# Designing a minibinder for the edge of a β-sheet

The exposed edge of a β-sheet poses a chemical problem. Its backbone offers hydrogen bonds, but a partner must displace water to make them, while also accommodating the nearby side chains, which here are a mix of aromatic, aliphatic and charged. The target is a carboxypeptidase regulatory-like domain protein from Calidithermus, possibly a single domain of it, and the binder has 71 residues.

Target sequence: MGVVSNEALCPCLLKVNTGIAGAQVRLSRGGTDLGAQSGGEVLFQGLEAGEYTLRVEAAEYQPFEFQLQLRNNRELTVYLLKR

Starting binder: GRVIITLRFGGGREIEIVAPVPLSEVEEFARLIRPQVKRARSFRVTVRDENGNEELERRARLIIERILRAQ

All structures and outcomes here are computed predictions, untested by experiment.

The binder's second strand pairs with the target's backbone at Glu75, Thr77 and Tyr79, while its first helix lies against the Tyr79 side chain. Mutations always belong to the binder. Each design is made from, and compared with, the baseline, meaning the best design so far.

## Design 1

Problem: If p.Glu55Asp were made in the second helix, would predicted binding suffer?

Solution: No, it would hold steady. Neither acid makes a lasting contact with the target, so shortening the side chain while keeping its charge probably matters little. The baseline stays.

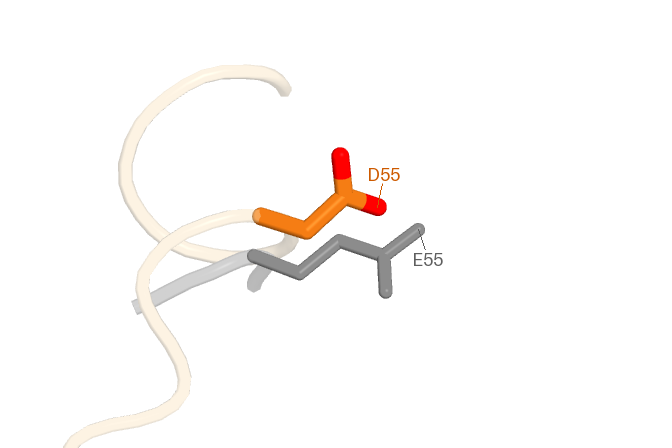
The p.Glu55Asp site has no target residue close enough to draw; close-ups show old side chains in gray, new ones in orange and target residues in blue. The close-ups each come from a single predicted structure, whose polar contacts are dashed; the text counts only contacts that most of the models share.

## Design 2

Problem: Tighter or looser predicted binding after the loop mutation p.Glu25Leu?

Solution: Much looser. Neither residue holds a steady contact, yet binder Arg13 loses its salt bridge to target Glu75, and binder Pro20 leaves target Leu81. Replacing a charge with a hydrophobic group may disturb the loop, though the contacts reveal no direct cause. Glu25 stays.

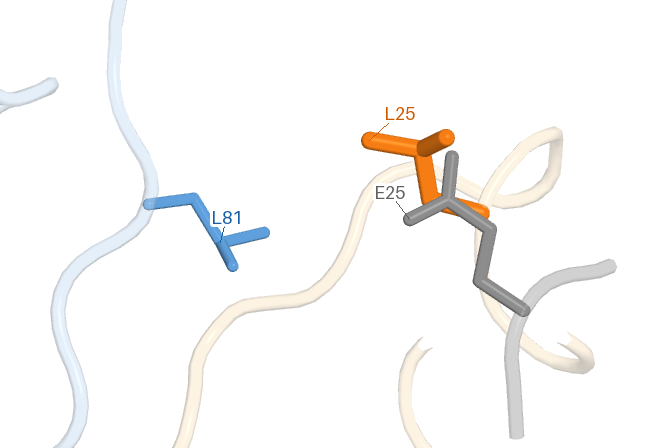
The p.Glu25Leu site is shown with target Leu81.

## Design 3

Problem: Does p.Ala19Tyr, in the second strand, leave predicted binding intact?

Solution: No, it impairs binding severely. Alanine only grazes target Phe64 and Tyr79, whereas tyrosine presses against Tyr79 and Leu81. The added contact brings no benefit, perhaps because a bulky ring fits poorly so close to the paired strands. Ala19 stays.

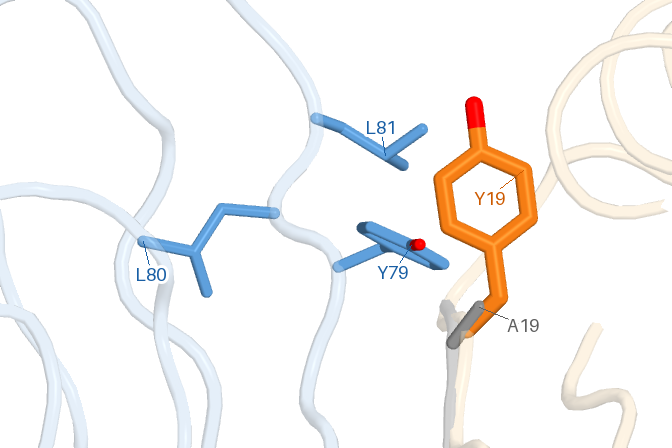
The p.Ala19Tyr site is shown with target Tyr79, Leu80 and Leu81.

## Design 4

Problem: True or false: p.Ile15Thr/p.Val18Tyr, both in the second strand, would cost predicted binding.

Solution: True, much is lost. Thr15 gives up most of isoleucine's contact with target Glu75. Val18 lies against target Phe64 and Phe66; tyrosine keeps Phe66 and the backbone pairing but trades Phe64 for Leu76 and a hydrogen bond to Arg74. Compact hydrophobic residues may fit better, though either mutation could be responsible. Neither is kept.

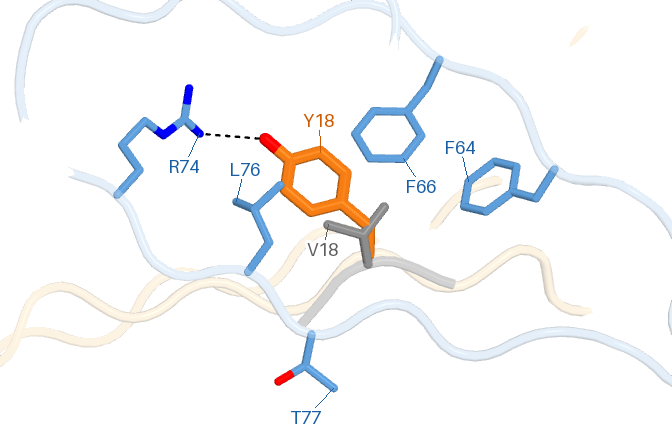
The p.Val18Tyr site is shown with target Phe64, Phe66, Arg74, Leu76 and Thr77.

## Design 5

Problem: If p.Glu14Gln/p.Ile33Gln were made, in the second strand and first helix, would predicted binding suffer?

Solution: No, it would stay about level. Glu14 only brushes target Glu75, while Gln14 pairs with its backbone and rests against Arg74. Meanwhile, Gln33 largely withdraws from target Tyr79, and binder Gln36 loses its hydrogen bond to that residue. Gains and losses may cancel. The baseline is unchanged.

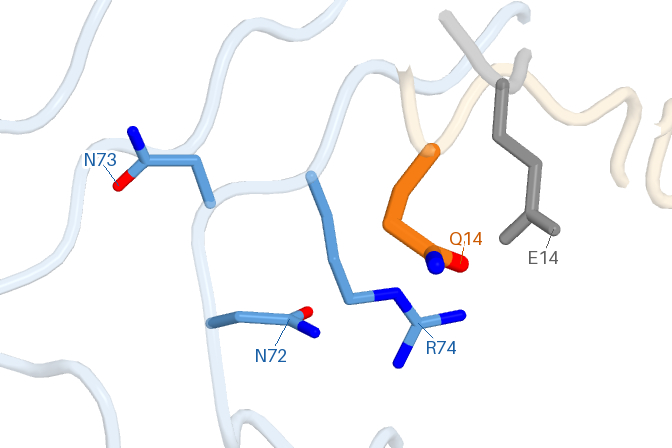
The p.Glu14Gln site is shown with target Asn72, Asn73 and Arg74.

## Design 6

Problem: Tighter or looser predicted binding after p.Glu16Asp/p.Ile17Leu, in the second strand?

Solution: Looser. Asp16 keeps the salt bridge to target Arg74 and the backbone pairing but no longer reaches Leu76. Leu17 adds target Thr77 to isoleucine's Tyr79 contact, while binder Ile33 and Gln36 lose Tyr79. Keeping each residue's chemical class is apparently not enough, and the pair is dropped.

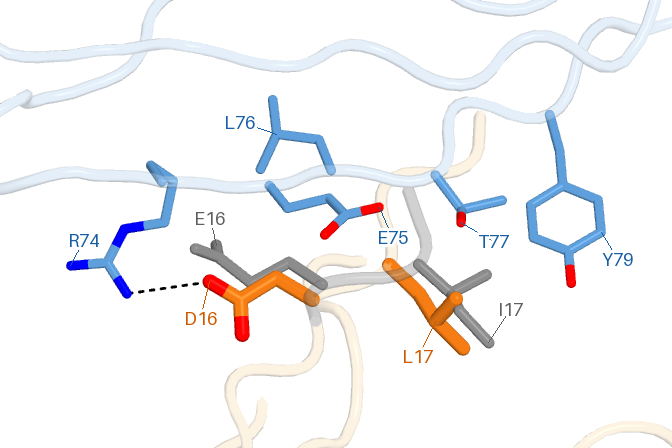
The p.Glu16Asp/p.Ile17Leu sites are shown with target Arg74, Glu75, Leu76, Thr77 and Tyr79.

## Design 7

Problem: Does p.Glu14Thr, in the second strand, leave predicted binding intact?

Solution: Yes, and it improves it. Both residues only skim target Glu75, so the contacts do not explain the gain. Threonine branches at its β-carbon and favors strands, so it may steady the pairing edge. This design becomes the baseline.

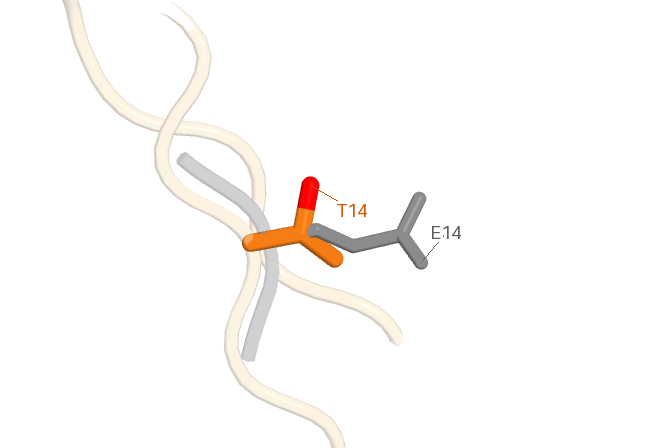
The p.Glu14Thr site has no target residue close enough to draw.

## Design 8

Problem: True or false: p.Phe9Leu, in the first strand, would cost predicted binding.

Solution: True, and heavily. Neither residue steadily touches the target, but binder Ile15 loses target Glu75 and binder Ile33 loses target Tyr79. The larger ring may support the fold that positions them. Phe9 stays.

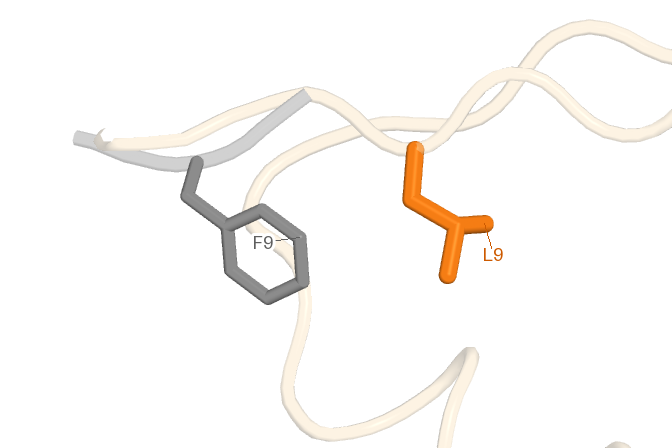
The p.Phe9Leu site is shown with the old binder laid onto the new pose and no target residue in range.

## Design 9

Problem: If p.Ile33Leu were made in the first helix, would predicted binding suffer?

Solution: Yes, greatly. Isoleucine rests against target Tyr79, whereas leucine makes no lasting contact. The binder shifts, and its Ile15 loses target Glu75. Since glutamine was tolerated here in Design 5, alongside another mutation, leucine's shape seems a likelier cause than a strict need for isoleucine. Ile33 stays.

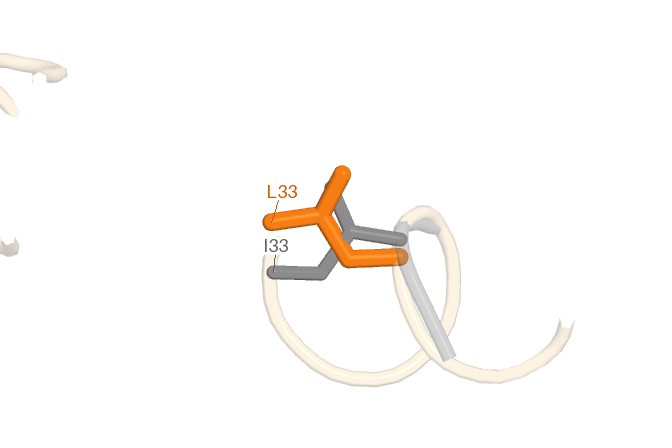
The p.Ile33Leu site is shown with the old binder laid onto the new pose and no target residue in range.

## Design 10

Problem: Tighter or looser predicted binding after p.Arg2Leu/p.Glu54Ser, in the first strand and second helix?

Solution: Neither, really. Arg2 lies against target Phe66, while Leu2 meets Leu81, plausibly an even exchange of nonpolar contact. Position 54 stays clear of the target with either residue. The baseline holds.

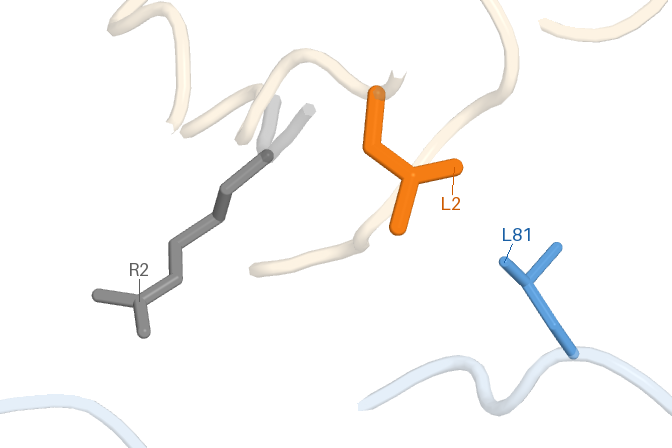
The p.Arg2Leu site is shown with target Leu81, the old binder laid onto the new pose.

## Design 11

Problem: Does p.Ile15Met/p.Glu16Val, in the second strand, leave predicted binding intact?

Solution: No, it impairs binding. Met15 maintains the contact with target Glu75. Val16 retains the backbone pairing and target Leu76 but cannot form glutamate's salt bridge to Arg74. A less polar residue at 16 or a more flexible one at 15 could explain the decline. Neither is kept.

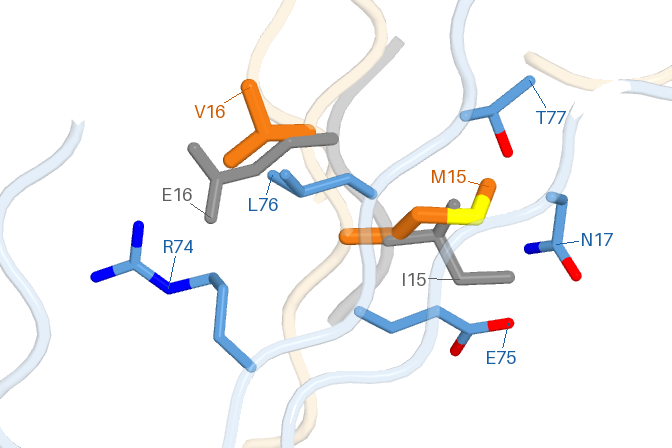
The p.Ile15Met/p.Glu16Val sites are shown with target Asn17, Arg74, Glu75, Leu76 and Thr77.

## Design 12

Problem: True or false: p.Arg13His/p.Thr14Lys, in the second strand, would cost predicted binding.

Solution: True, the loss is large. Arg13 forms a salt bridge with target Glu75 despite the nearby positive charge of target Lys15; the shorter, mostly neutral histidine makes no steady contact. Lys14 only grazes target Arg74 and Glu75, and binder Ile33 and Gln36 lose target Tyr79. Losing the bridge, the threonine or both may be the cause. The pair is dropped.

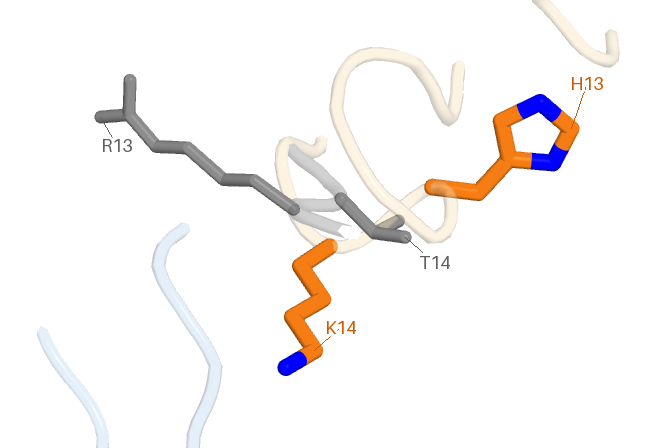
The p.Arg13His/p.Thr14Lys sites are shown with the old binder laid onto the new pose and no target residue in range.

## Design 13

Problem: If p.Arg13Lys/p.Glu16Gln were made in the second strand, would predicted binding suffer?

Solution: Yes, badly. Lys13 keeps the positive charge but scarcely reaches target Glu75. Gln16 preserves the backbone pairing and the contact with target Leu76, with a hydrogen bond replacing the salt bridge to Arg74. Giving up these charge pairs together may be too costly, though their shares cannot be separated. The baseline stays.

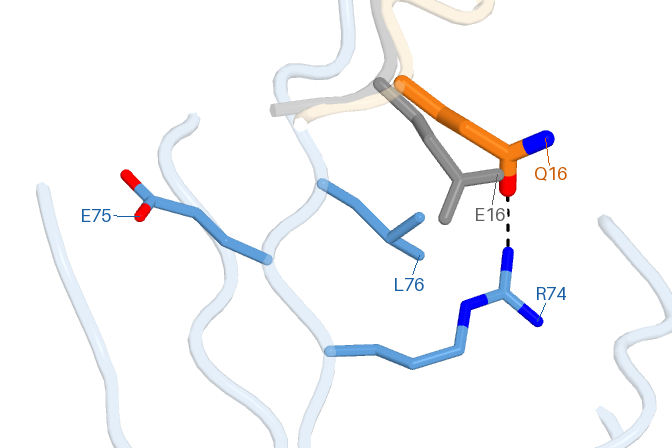
The p.Glu16Gln site is shown with target Arg74, Glu75 and Leu76.

## Design 14

Problem: Tighter or looser predicted binding after p.Arg2Lys/p.Pro20Arg, in the first and second strands?

Solution: About the same. Lys2 gives up target Phe66 and only brushes Gln67. Arg20 keeps proline's contact with target Phe64, loses Leu81 and hydrogen-bonds to the backbone of Pro63. That bond may offset the lost packing. Neither mutation is adopted.

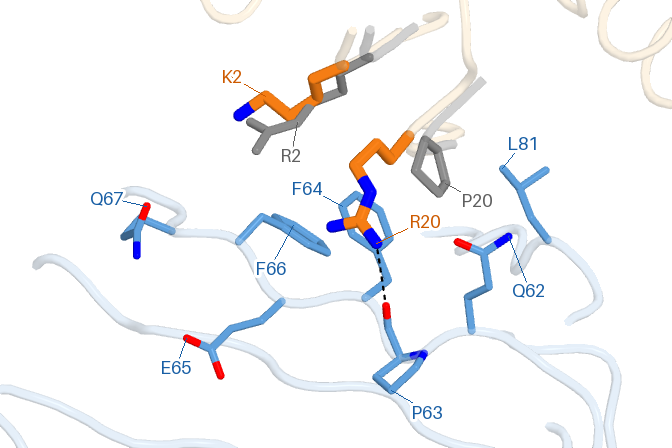
The p.Arg2Lys/p.Pro20Arg sites are shown with target Pro63, Phe64, Phe66, Gln67 and Leu81, among others.

## Design 15

Problem: Does p.Glu16His, in the second strand, leave predicted binding intact?

Solution: No, it weakens binding sharply. Histidine keeps the backbone pairing and target Leu76 but merely rests against Arg74, without a salt bridge. Binder Arg13 and Ile15 also lose their hold on target Glu75, which suggests that the ring unsettles this end of the strand. Glu16 stays.

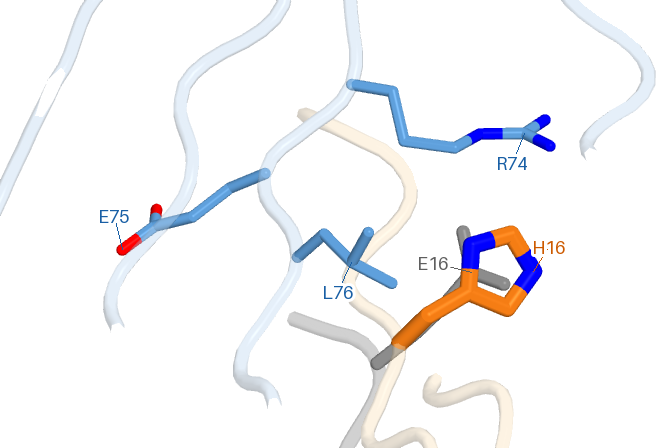
The p.Glu16His site is shown with target Arg74, Glu75 and Leu76.

## Design 16

Problem: True or false: p.Glu16Met/p.Ile33Thr, in the second strand and first helix, would cost predicted binding.

Solution: True, some is lost. Met16 keeps the backbone pairing and lies against target Arg74 and Leu76, without the salt bridge. Thr33 still meets target Tyr79, but binder Gln36 loses its hydrogen bond there. Either change could be responsible, and both are dropped.

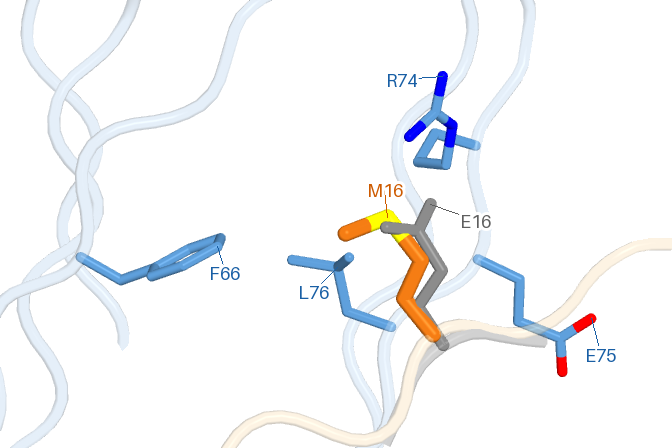
The p.Glu16Met site is shown with target Phe66, Arg74, Glu75 and Leu76.

## Design 17

Problem: If p.Thr14Leu were made in the second strand, would predicted binding suffer?

Solution: Yes, considerably. Leucine, like threonine, hardly meets target Glu75, but binder Ile15 loses Glu75 and binder Gln36 loses its bond to target Tyr79. Position 14 probably acts indirectly, favoring a small, polar, strand-forming residue. Thr14 stays.

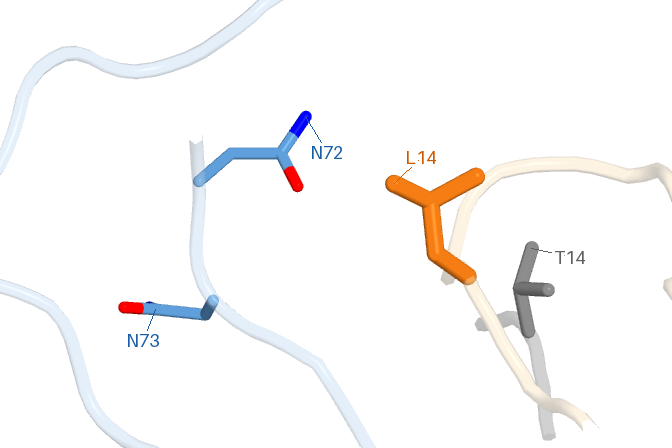
The p.Thr14Leu site is shown with target Asn72 and Asn73.

## Design 18

Problem: Tighter or looser predicted binding after p.Ile15Ala/p.Pro20Met, in the second strand?

Solution: Far looser. Ala15 loses most of the contact with target Glu75, and binder Arg13 loses its salt bridge there. Met20 keeps target Phe64 but not Leu81. Arg20 also lost Leu81 in Design 14 at no overall cost, which casts suspicion on Ala15, although methionine lacks arginine's added hydrogen bond. Neither is kept.

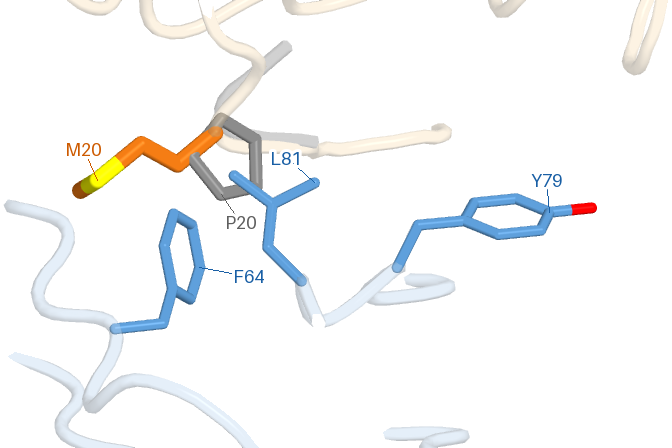
The p.Pro20Met site is shown with target Phe64, Tyr79 and Leu81.

## Design 19

Problem: Does p.Arg2Ile/p.Glu16Asn, in the first and second strands, leave predicted binding intact?

Solution: Yes, and it improves it. Ile2 settles against target Phe64, where arginine met Phe66. Asn16 gives up the salt bridge to target Arg74 but keeps the backbone pairing and Leu76, so that bridge appears dispensable in this setting. Binder Arg48 also gains a hydrogen bond to the backbone of target Gln67. Isoleucine plausibly suits the aromatic surface, but neither mutation is tested alone, so the credit belongs to the pair. This design becomes the baseline.

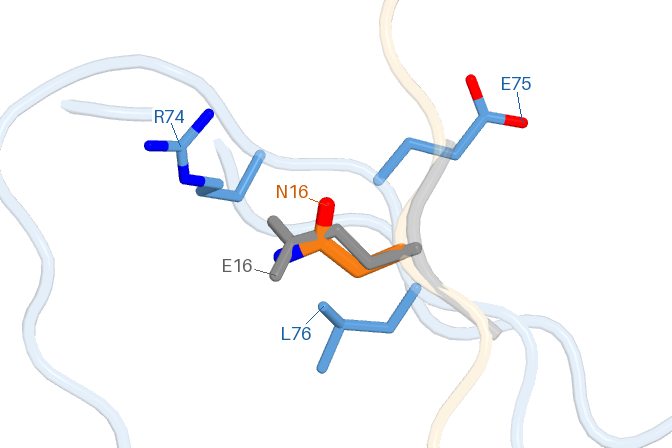
The p.Glu16Asn site is shown with target Arg74, Glu75 and Leu76.

## The best design

Design 19 is best overall, carrying p.Arg2Ile/p.Glu14Thr/p.Glu16Asn. It is predicted to bind far better than the starting binder, and its interface is modelled with confidence.

Final binder: GIVIITLRFGGGRTINIVAPVPLSEVEEFARLIRPQVKRARSFRVTVRDENGNEELERRARLIIERILRAQ

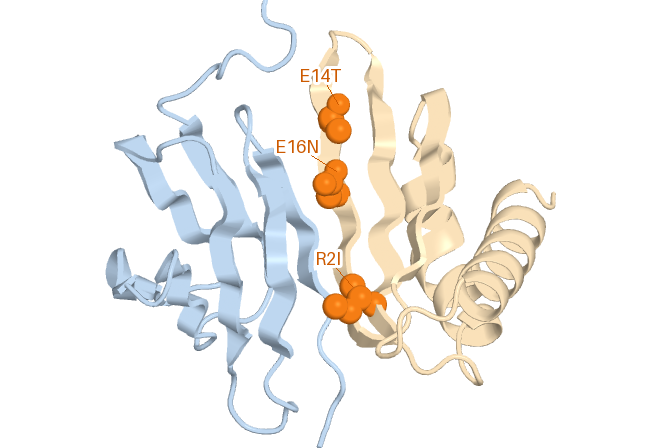
The final complex is shown with the target pale blue, the binder pale orange and the side chains that differ from the start as orange spheres.

## What this target wants from a binder

The predictions favor a strand whose positions 16 and 18 pair with the target's backbone at Glu75, Thr77 and Tyr79. Compact nonpolar residues cover the neighboring hydrophobic surface: binder Ile2, Val18 and Pro20 on target Phe64, Val18 also on Phe66, and Pro20 and Pro22 on Leu81. Target Tyr79 is surrounded by binder Ile17, Ala19, Phe29, Leu32 and Ile33, with a hydrogen bond from Gln36.

At the polar end, the predictions favor binder Arg13 and Ile15 against target Glu75, with threonine between them. Position 16 does well with a polar residue that also reaches target Leu76, either glutamate or, alongside Ile2, asparagine.

The single mutations argue against tyrosine at binder position 19, histidine at 16, and leucine at 9, 14, 25 or 33. Paired mutations suggest, less firmly, leaving Arg13, Ile15 and Val18 alone. Extra contact need not improve predicted binding, and residues that hardly touch the target can matter as much as those that do.